# Mutating a minibinder against a universal stress protein

The target is a universal stress protein from Burkholderiales.

Target sequence: MYQRILLAVDGSRSSDLALSQAIIIAKATGAEVKALFVVDDSDVFFEASYFNPKELVDNITAHGRKALDAASARLSEAGVRNSVKLDEKPVAPGRISLTIVTEADAWNADLIVLGTHGRRGVRRLLMGSVSEGVLAKTSKPVLLVRSEVEG

Starting minibinder: SEKIMVYLFKQLENLEKAKEILEALGIPFEEKENRIKAKIKDPEEKYSMFIDVKLDEEGKERVEIAAKAEEEAVEKLMELLLKIKEKAKQ

Predicted complex (target, then binder):
Amino acid sequence: MYQRILLAVDGSRSSDLALSQAIIIAKATGAEVKALFVVDDSDVFFEASYFNPKELVDNITAHGRKALDAASARLSEAGVRNSVKLDEKPVAPGRISLTIVTEADAWNADLIVLGTHGRRGVRRLLMGSVSEGVLAKTSKPVLLVRSEVEG
Amino acid sequence: SEKIMVYLFKQLENLEKAKEILEALGIPFEEKENRIKAKIKDPEEKYSMFIDVKLDEEGKERVEIAAKAEEEAVEKLMELLLKIKEKAKQ
Repeated sequence: MYQRILLAVDGSRSSDLALSQAIIIAKATGAEVKALFVVDDSDVFFEASYFNPKELVDNITAHGRKALDAASARLSEAGVRNSVKLDEKPVAPGRISLTIVTEADAWNADLIVLGTHGRRGVRRLLMGSVSEGVLAKTSKPVLLVRSEVEG
Repeated sequence: SEKIMVYLFKQLENLEKAKEILEALGIPFEEKENRIKAKIKDPEEKYSMFIDVKLDEEGKERVEIAAKAEEEAVEKLMELLLKIKEKAKQ
């Protein structure tokens, strides 16, 4: 029986669909859900085009807090025990997937749930770099969720 | 309502353990050249599942289950995964 589900949240449609599936699973199993948002500011420091890097990072952080609050509200409305974590200092720039796996290990998650951009079948998925990186770095079960019609 | 695609990745210890689990669950499978494939269809055609066991790049076996269905199919997929997990402990 699953007891601890780590849900990666990024505010995208795919992550909202993944949240919906995490709710279904948690209600069926009695599992607790931890929602994780990882602030990745690596591109901000390497993109000379940004006018105010600190303000942009602050906006990303604020977006993450809103996404986590919304996820927690939906989980609580469904009667699912939950917690949230906003990770402001990921392990390294561009290493969102490693941060997710590290948190799953530290929290003893027994299922990782996240959204993806996909096509048909497992080998034909057009996955984002985060979901592909998670699959490469963990032996824990991973559930990927997408809409059948992703444009 | 919108159809979703759900993909489950679960690693198993080895090919022989995967065969023991599938046999214990009564799931027919084909085995060729260190790879196992099984197909499970819902009699009401609301979902179908494929089980594919093969070595990954690091030499670890991985059970790959893909389901394509309406939201309700996730519960059936989780039932199967729980059965696999239970048998894997024996």

Every structure and binding outcome here is a computed prediction, and none has been measured.

## Design 1: E71W

What happens when Glu71, in the binder's second helix, becomes a bulky tryptophan?

Result: The design is less likely to bind, by the model, than the starting sequence, which remains the running best. Glu71 has no stable contact with the target, and the tryptophan variant cannot be placed reliably, so the contacts offer no explanation.

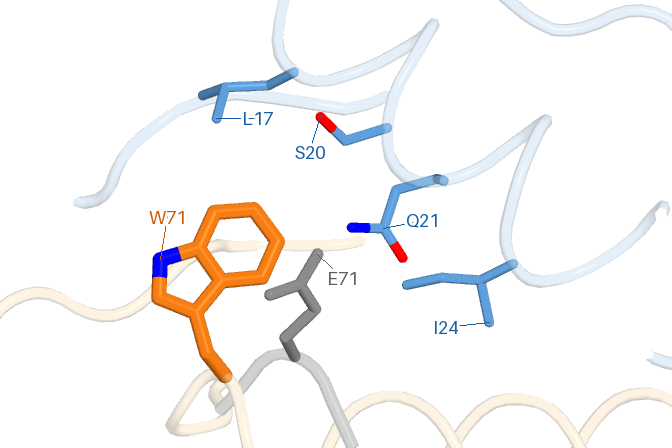
E71W near target Leu17, Gln21 and Ile24, with the old side chain in gray, the new one in orange and target residues in blue. These views use one predicted model apiece and draw its polar contacts as dashes; some don't hold up in repeat predictions, and the text doesn't count them.

## Design 2: E75Q

Does it matter if Glu75, a turn along the same binder helix, loses its charge?

Result: E75Q is expected to be a weaker binder. Glu75 only grazes target Ile24, and with glutamine the binder's position becomes uncertain. So faint a contact does not account for the decline.

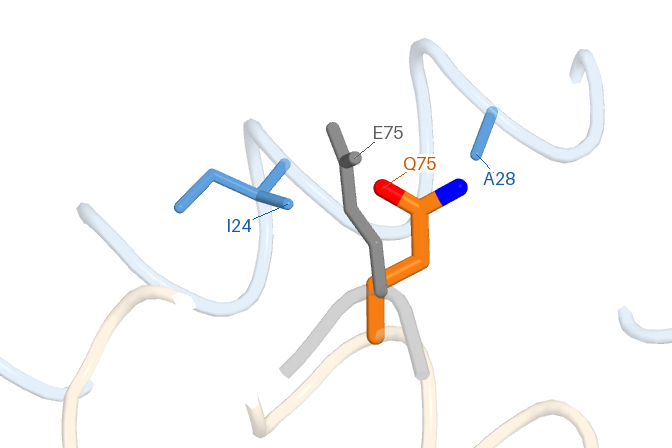
E75Q beside target Ile24 and Ala28.

## Design 3: Y7F

What if Tyr7, on the binder's first strand, gives up its hydroxyl group?

Result: By the model, binding is less likely. Tyr7 rests against target Leu125 and shares a backbone hydrogen bond with target Leu144. Phenylalanine retains the ring and backbone needed for both, so it is unclear why no dependable complex emerges.

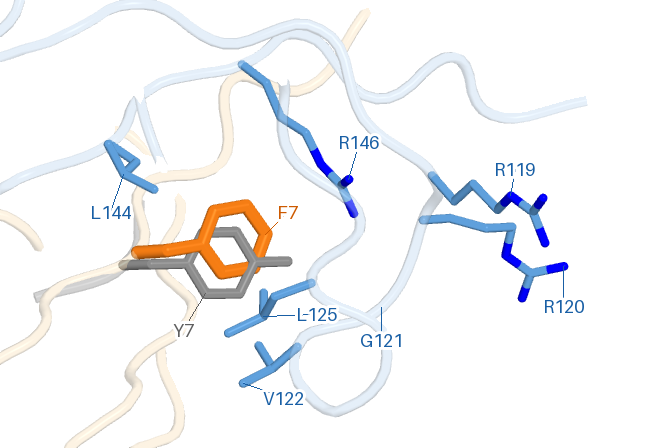
Y7F among target residues including Leu125, Leu144 and Arg146.

## Design 4: E71M

How does a flexible methionine fare in place of binder Glu71?

Result: A weaker binder is expected, with no well-defined position on the target. Both methionine and tryptophan replace a charge with a hydrophobic group, so this site may prefer a polar residue, though no contact demonstrates that.

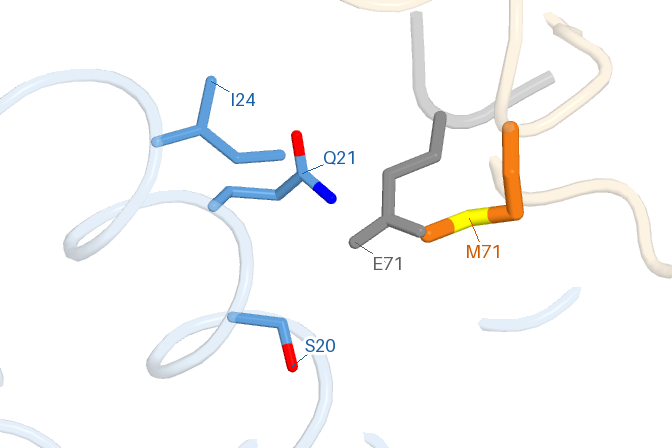
E71M with target Ser20, Gln21 and Ile24.

## Design 5: F9M

What follows from exchanging Phe9, on the binder's first strand, for methionine?

Result: The model makes this design less likely to bind. Phe9 lies against target Leu135 and Leu144 while its backbone pairs with target Val142. The variant has no reliable placement, perhaps because a flexible chain fills the space by those leucines less well than a broad, rigid ring.

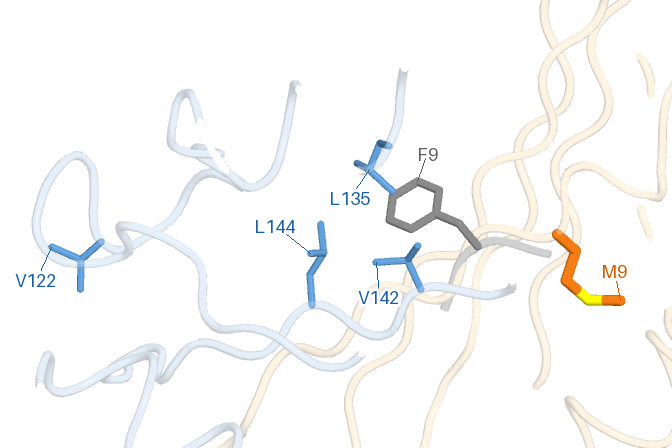
F9M with target Val122, Leu135, Val142 and Leu144.

## Design 6: Q11N

Suppose Gln11, further along that binder strand, is shortened to asparagine. What changes?

Result: Expected binding is weaker than for the running best. Gln11 touches target Ser139, and the shorter amide might not reach as far. The variant's arrangement is too uncertain to confirm this.

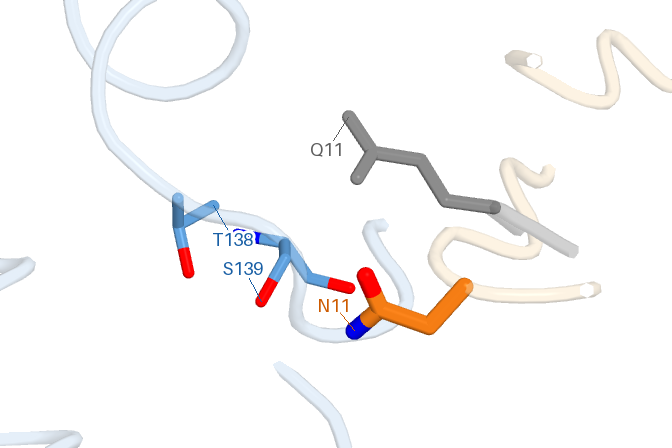
Q11N near target Thr138 and Ser139, with the two designs superimposed.

## Design 7: K46E

What does reversing the charge of Lys46, in a binder loop, do?

Result: This variant is less likely to bind, according to the model. Lys46 makes no consistent target contact, yet glutamate leaves the complex unresolved. Long-range electrostatics could contribute, or the starting design may be so marginal that many changes unsettle it.

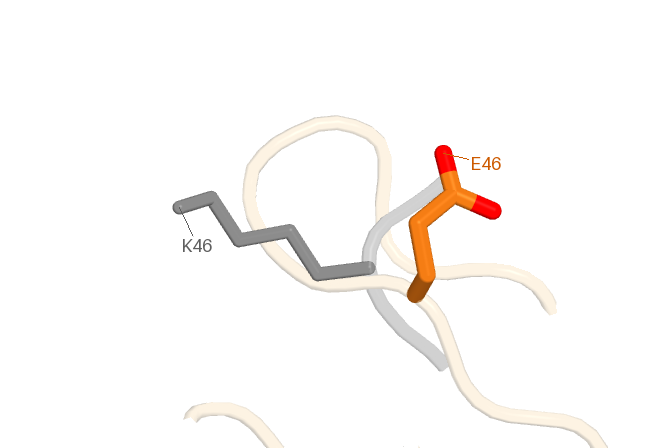
K46E, with no target residue near enough to be drawn.

## Design 8: V6S

How does the binder respond when Val6, on its first strand, becomes serine?

Result: It is expected to bind more weakly, so the starting sequence is still the running best. Val6 sits against target Leu143, whereas the serine variant finds no clear position. Small, polar serine is plausibly a poorer partner for leucine, and it also favors strands less than valine does.

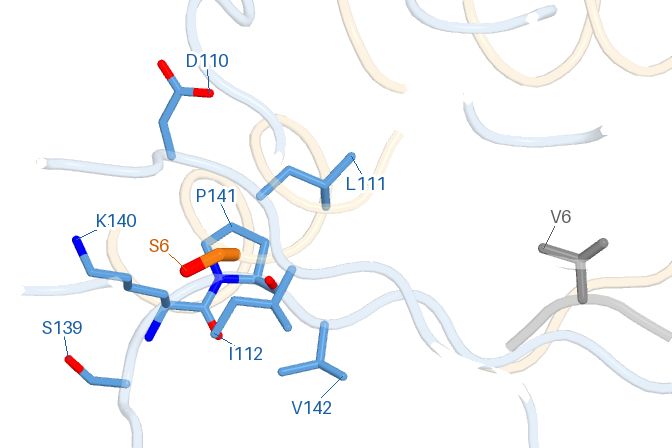
V6S in an overlay of the two designs, with target residues including Ile112, Pro141 and Val142.

## Design 9: E58R

What if Glu58, in a binder loop, becomes a positively charged arginine?

Result: The design is far more likely to bind, by the model, and E58R is carried forward in the new running best. Both side chains merely brush target Ala136. The gains appear elsewhere: binder Val6 meets target Val145, and binder Glu71 and Val74 form hydrogen bonds to target Gln21 that involve backbone atoms. The charge reversal may help the whole binder settle, but the local contacts do not explain so large an effect.

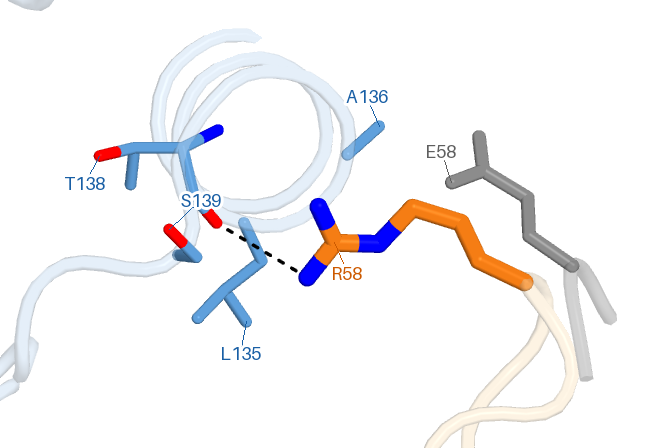
E58R near target Leu135, Ala136, Thr138 and Ser139.

## Design 10: E72I

What comes of putting isoleucine in place of Glu72, in the binder's second helix?

Result: A much weaker binder than the running best is expected. Glu72 leans on target Ile24, but isoleucine holds no lasting contact, and the hydrogen bond from binder Glu71 to target Gln21 disappears. Isoleucine branches close to the backbone and may lack the reach of glutamate.

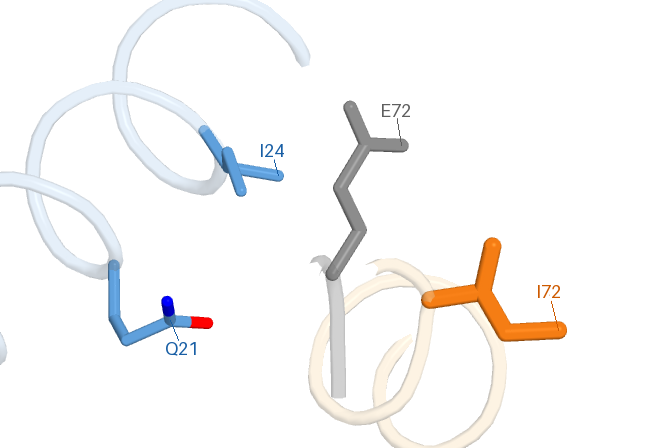
E72I beside target Gln21 and Ile24.

## Design 11: K68L

How does leucine compare with Lys68 on the binder's fifth strand?

Result: Binding becomes far less likely, by the model. Lys68 lies against target Glu148 and forms a salt bridge with it, while uncharged leucine scarcely reaches it. Binder Phe9 gains contact with target Met127, but binder Glu71 loses its bond to target Gln21 and binder Met78 leaves target Ile25. The lost charge pair and the looser helix may both contribute.

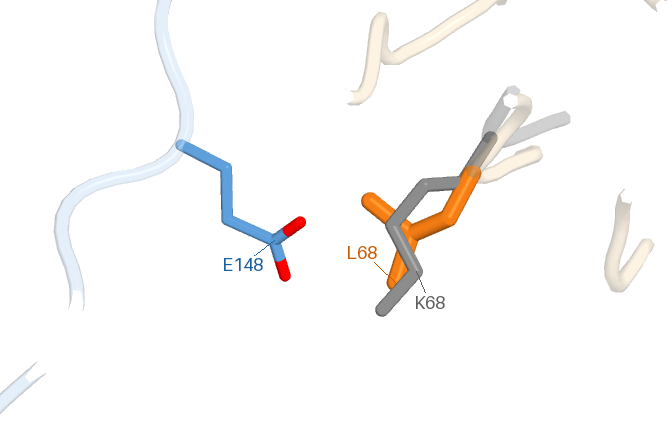
K68L and target Glu148, with the two designs superimposed.

## Design 12: K85L

And how does leucine compare with Lys85, late in the binder's second helix?

Result: This design is expected to be a stronger binder, and K85L joins E58R in the running best. Lys85 only skims target Met1, whereas Leu85 nestles against target Tyr2 and makes a backbone hydrogen bond with it. A nonpolar side chain probably suits that aromatic ring.

The binder also shifts, bringing its Met78 against target Ile24 and its Lys89 against target Tyr2. In exchange, binder Val6 and Glu71 lose contacts with target Gln21, and binder Lys68 stops packing against target Glu148, although their salt bridge survives.

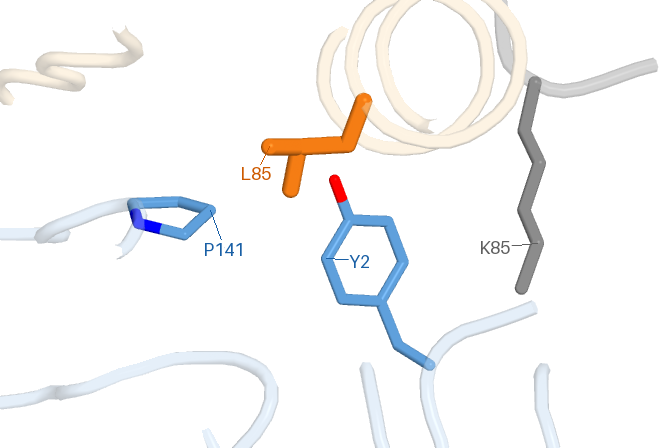
K85L near target Tyr2 and Pro141, with the two designs overlaid.

## Design 13: M78K

What happens if Met78, in the same binder helix, is replaced by lysine?

Result: The model rates M78K as much less likely to bind. Met78 spans Gln21, Ile24 and Ile25 on a target helix, and lysine keeps only Ile24. Binder Val6 and Gln11 regain target Gln21 and Ser139, respectively, while binder Lys89 loses target Tyr2. A likely cost is placing a charge against a largely hydrophobic patch.

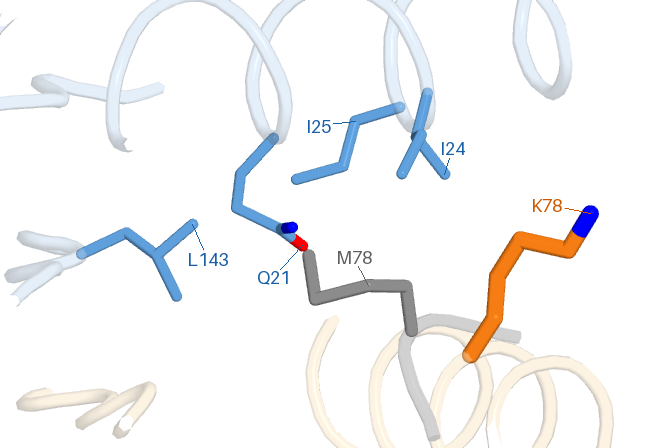
M78K with target Gln21, Ile24, Ile25 and Leu143.

## Design 14: Y7F

What does phenylalanine at position 7 do in a binder that carries E58R/K85L?

Result: The design is about as likely to bind as the running best, by the model, and Tyr7 stays. Both residues lie against target Leu144 and pair with its backbone. Tyrosine's hydrogen bond to target Arg146 gives way to packing against that residue, which may compensate. Since the same mutation hurt in design 3, its effect appears to depend on the rest of the binder.

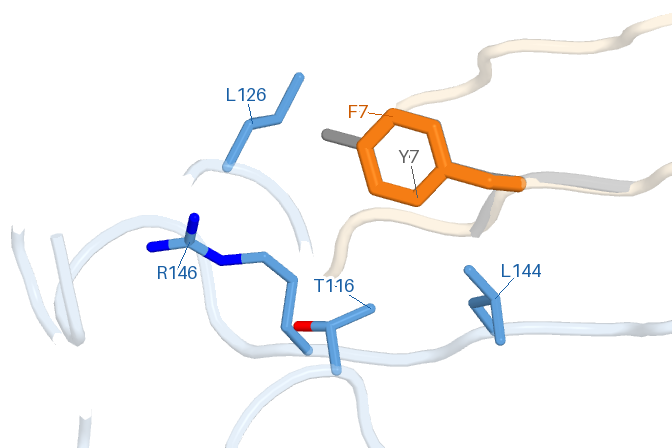
Y7F with target Thr116, Leu126, Leu144 and Arg146.

## Design 15: M5H

What is the effect of histidine in place of Met5, on the binder's first strand?

Result: Expected binding strength is essentially unchanged, so Met5 is retained. Histidine preserves the backbone pairing with target Arg146 and the packing against target Arg146 and Glu148, and adds hydrogen bonds to both. However, binder Lys68 loses its salt bridge to target Glu148, so the gains and the loss may cancel.

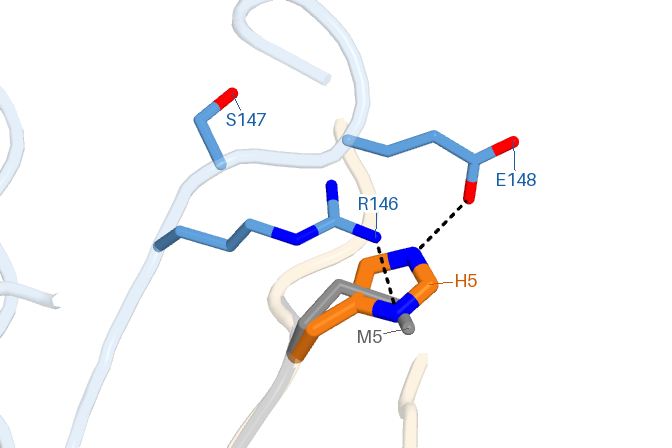
M5H alongside target Arg146, Ser147 and Glu148.

## Design 16: K10Y

What if Lys10, on the same binder strand, becomes an aromatic tyrosine?

Result: The model finds binding about equally likely, and the running best stands. Either side chain rests on target Pro141, which suggests some freedom at this position. Elsewhere, binder Arg58 loses the hydrogen bond it makes to the backbone of target Ala136 in the running best, with no evident net cost.

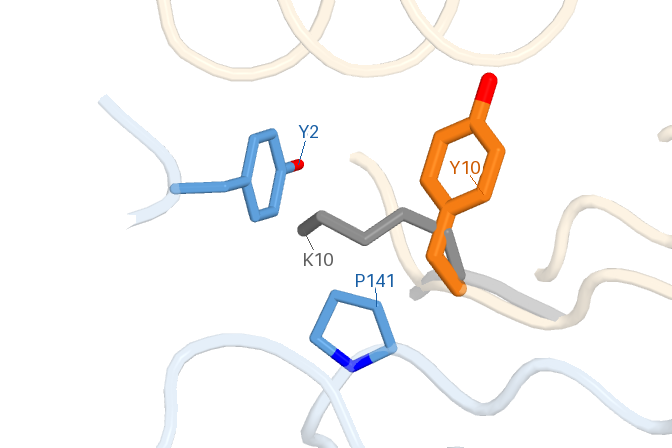
K10Y near target Tyr2 and Pro141.

## Design 17: L8R

How does arginine fare in place of Leu8, also on the binder's first strand?

Result: L8R is expected to be a far weaker binder. Leu8 presses against target Leu143, and with arginine no trustworthy arrangement is found. A long, charged side chain probably fits poorly at this hydrophobic contact, much as polar serine may at binder position 6.

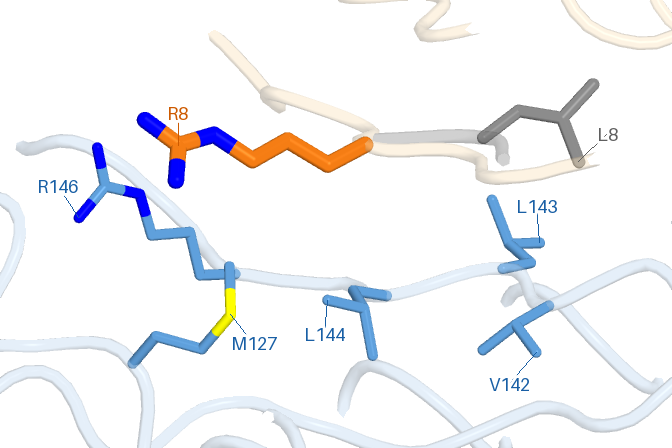
L8R among target residues including Val142, Leu143 and Leu144.

## The overall best design

The best design is E58R/K85L, which is far more likely to bind than the starting sequence, by the model, and has a confidently predicted interface.

Final sequence: SEKIMVYLFKQLENLEKAKEILEALGIPFEEKENRIKAKIKDPEEKYSMFIDVKLDERGKERVEIAAKAEEEAVEKLMELLLKILEKAKQ

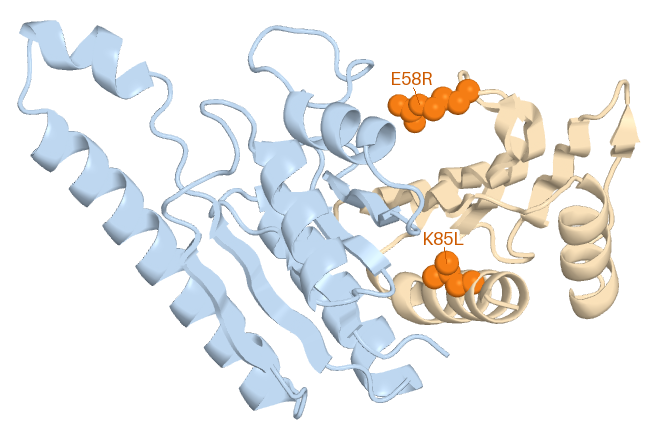
The whole final complex, with the target in pale blue, the binder in pale orange and the E58R/K85L side chains as orange spheres.

## What this target wants from a binder

The predictions favor a binder strand that pairs with the target's backbone: binder Lys3, Met5, Tyr7 and Phe9 bond to target Glu148, Arg146, Leu144 and Val142, respectively. Hydrophobic side chains at binder positions 6 and 8 suit target Leu143, and a ring at position 9 suits target Leu135 and Leu144. The final binder tolerates histidine at 5, phenylalanine at 7 or tyrosine at 10, each tried alone.

They also favor nonpolar side chains on the binder's second helix, with Met78 covering target Ile24 and Ile25, and Leu85 against target Tyr2. Polar contacts complete the interface. Binder Arg58 bonds to the backbone of target Ala136, and binder Lys68 pairs with target Glu148. Binder Glu2 and Lys89 form salt bridges with target Arg13 and Asp110, respectively, though neither position was varied.

The predictions disfavor polar or charged replacements at binder positions 6, 8 and 78, glutamate at 58, and the hydrophobic replacements tried at 68, 71 and 72. Added hydrophobicity appears to help only where the side chain can reach a matching surface on the target.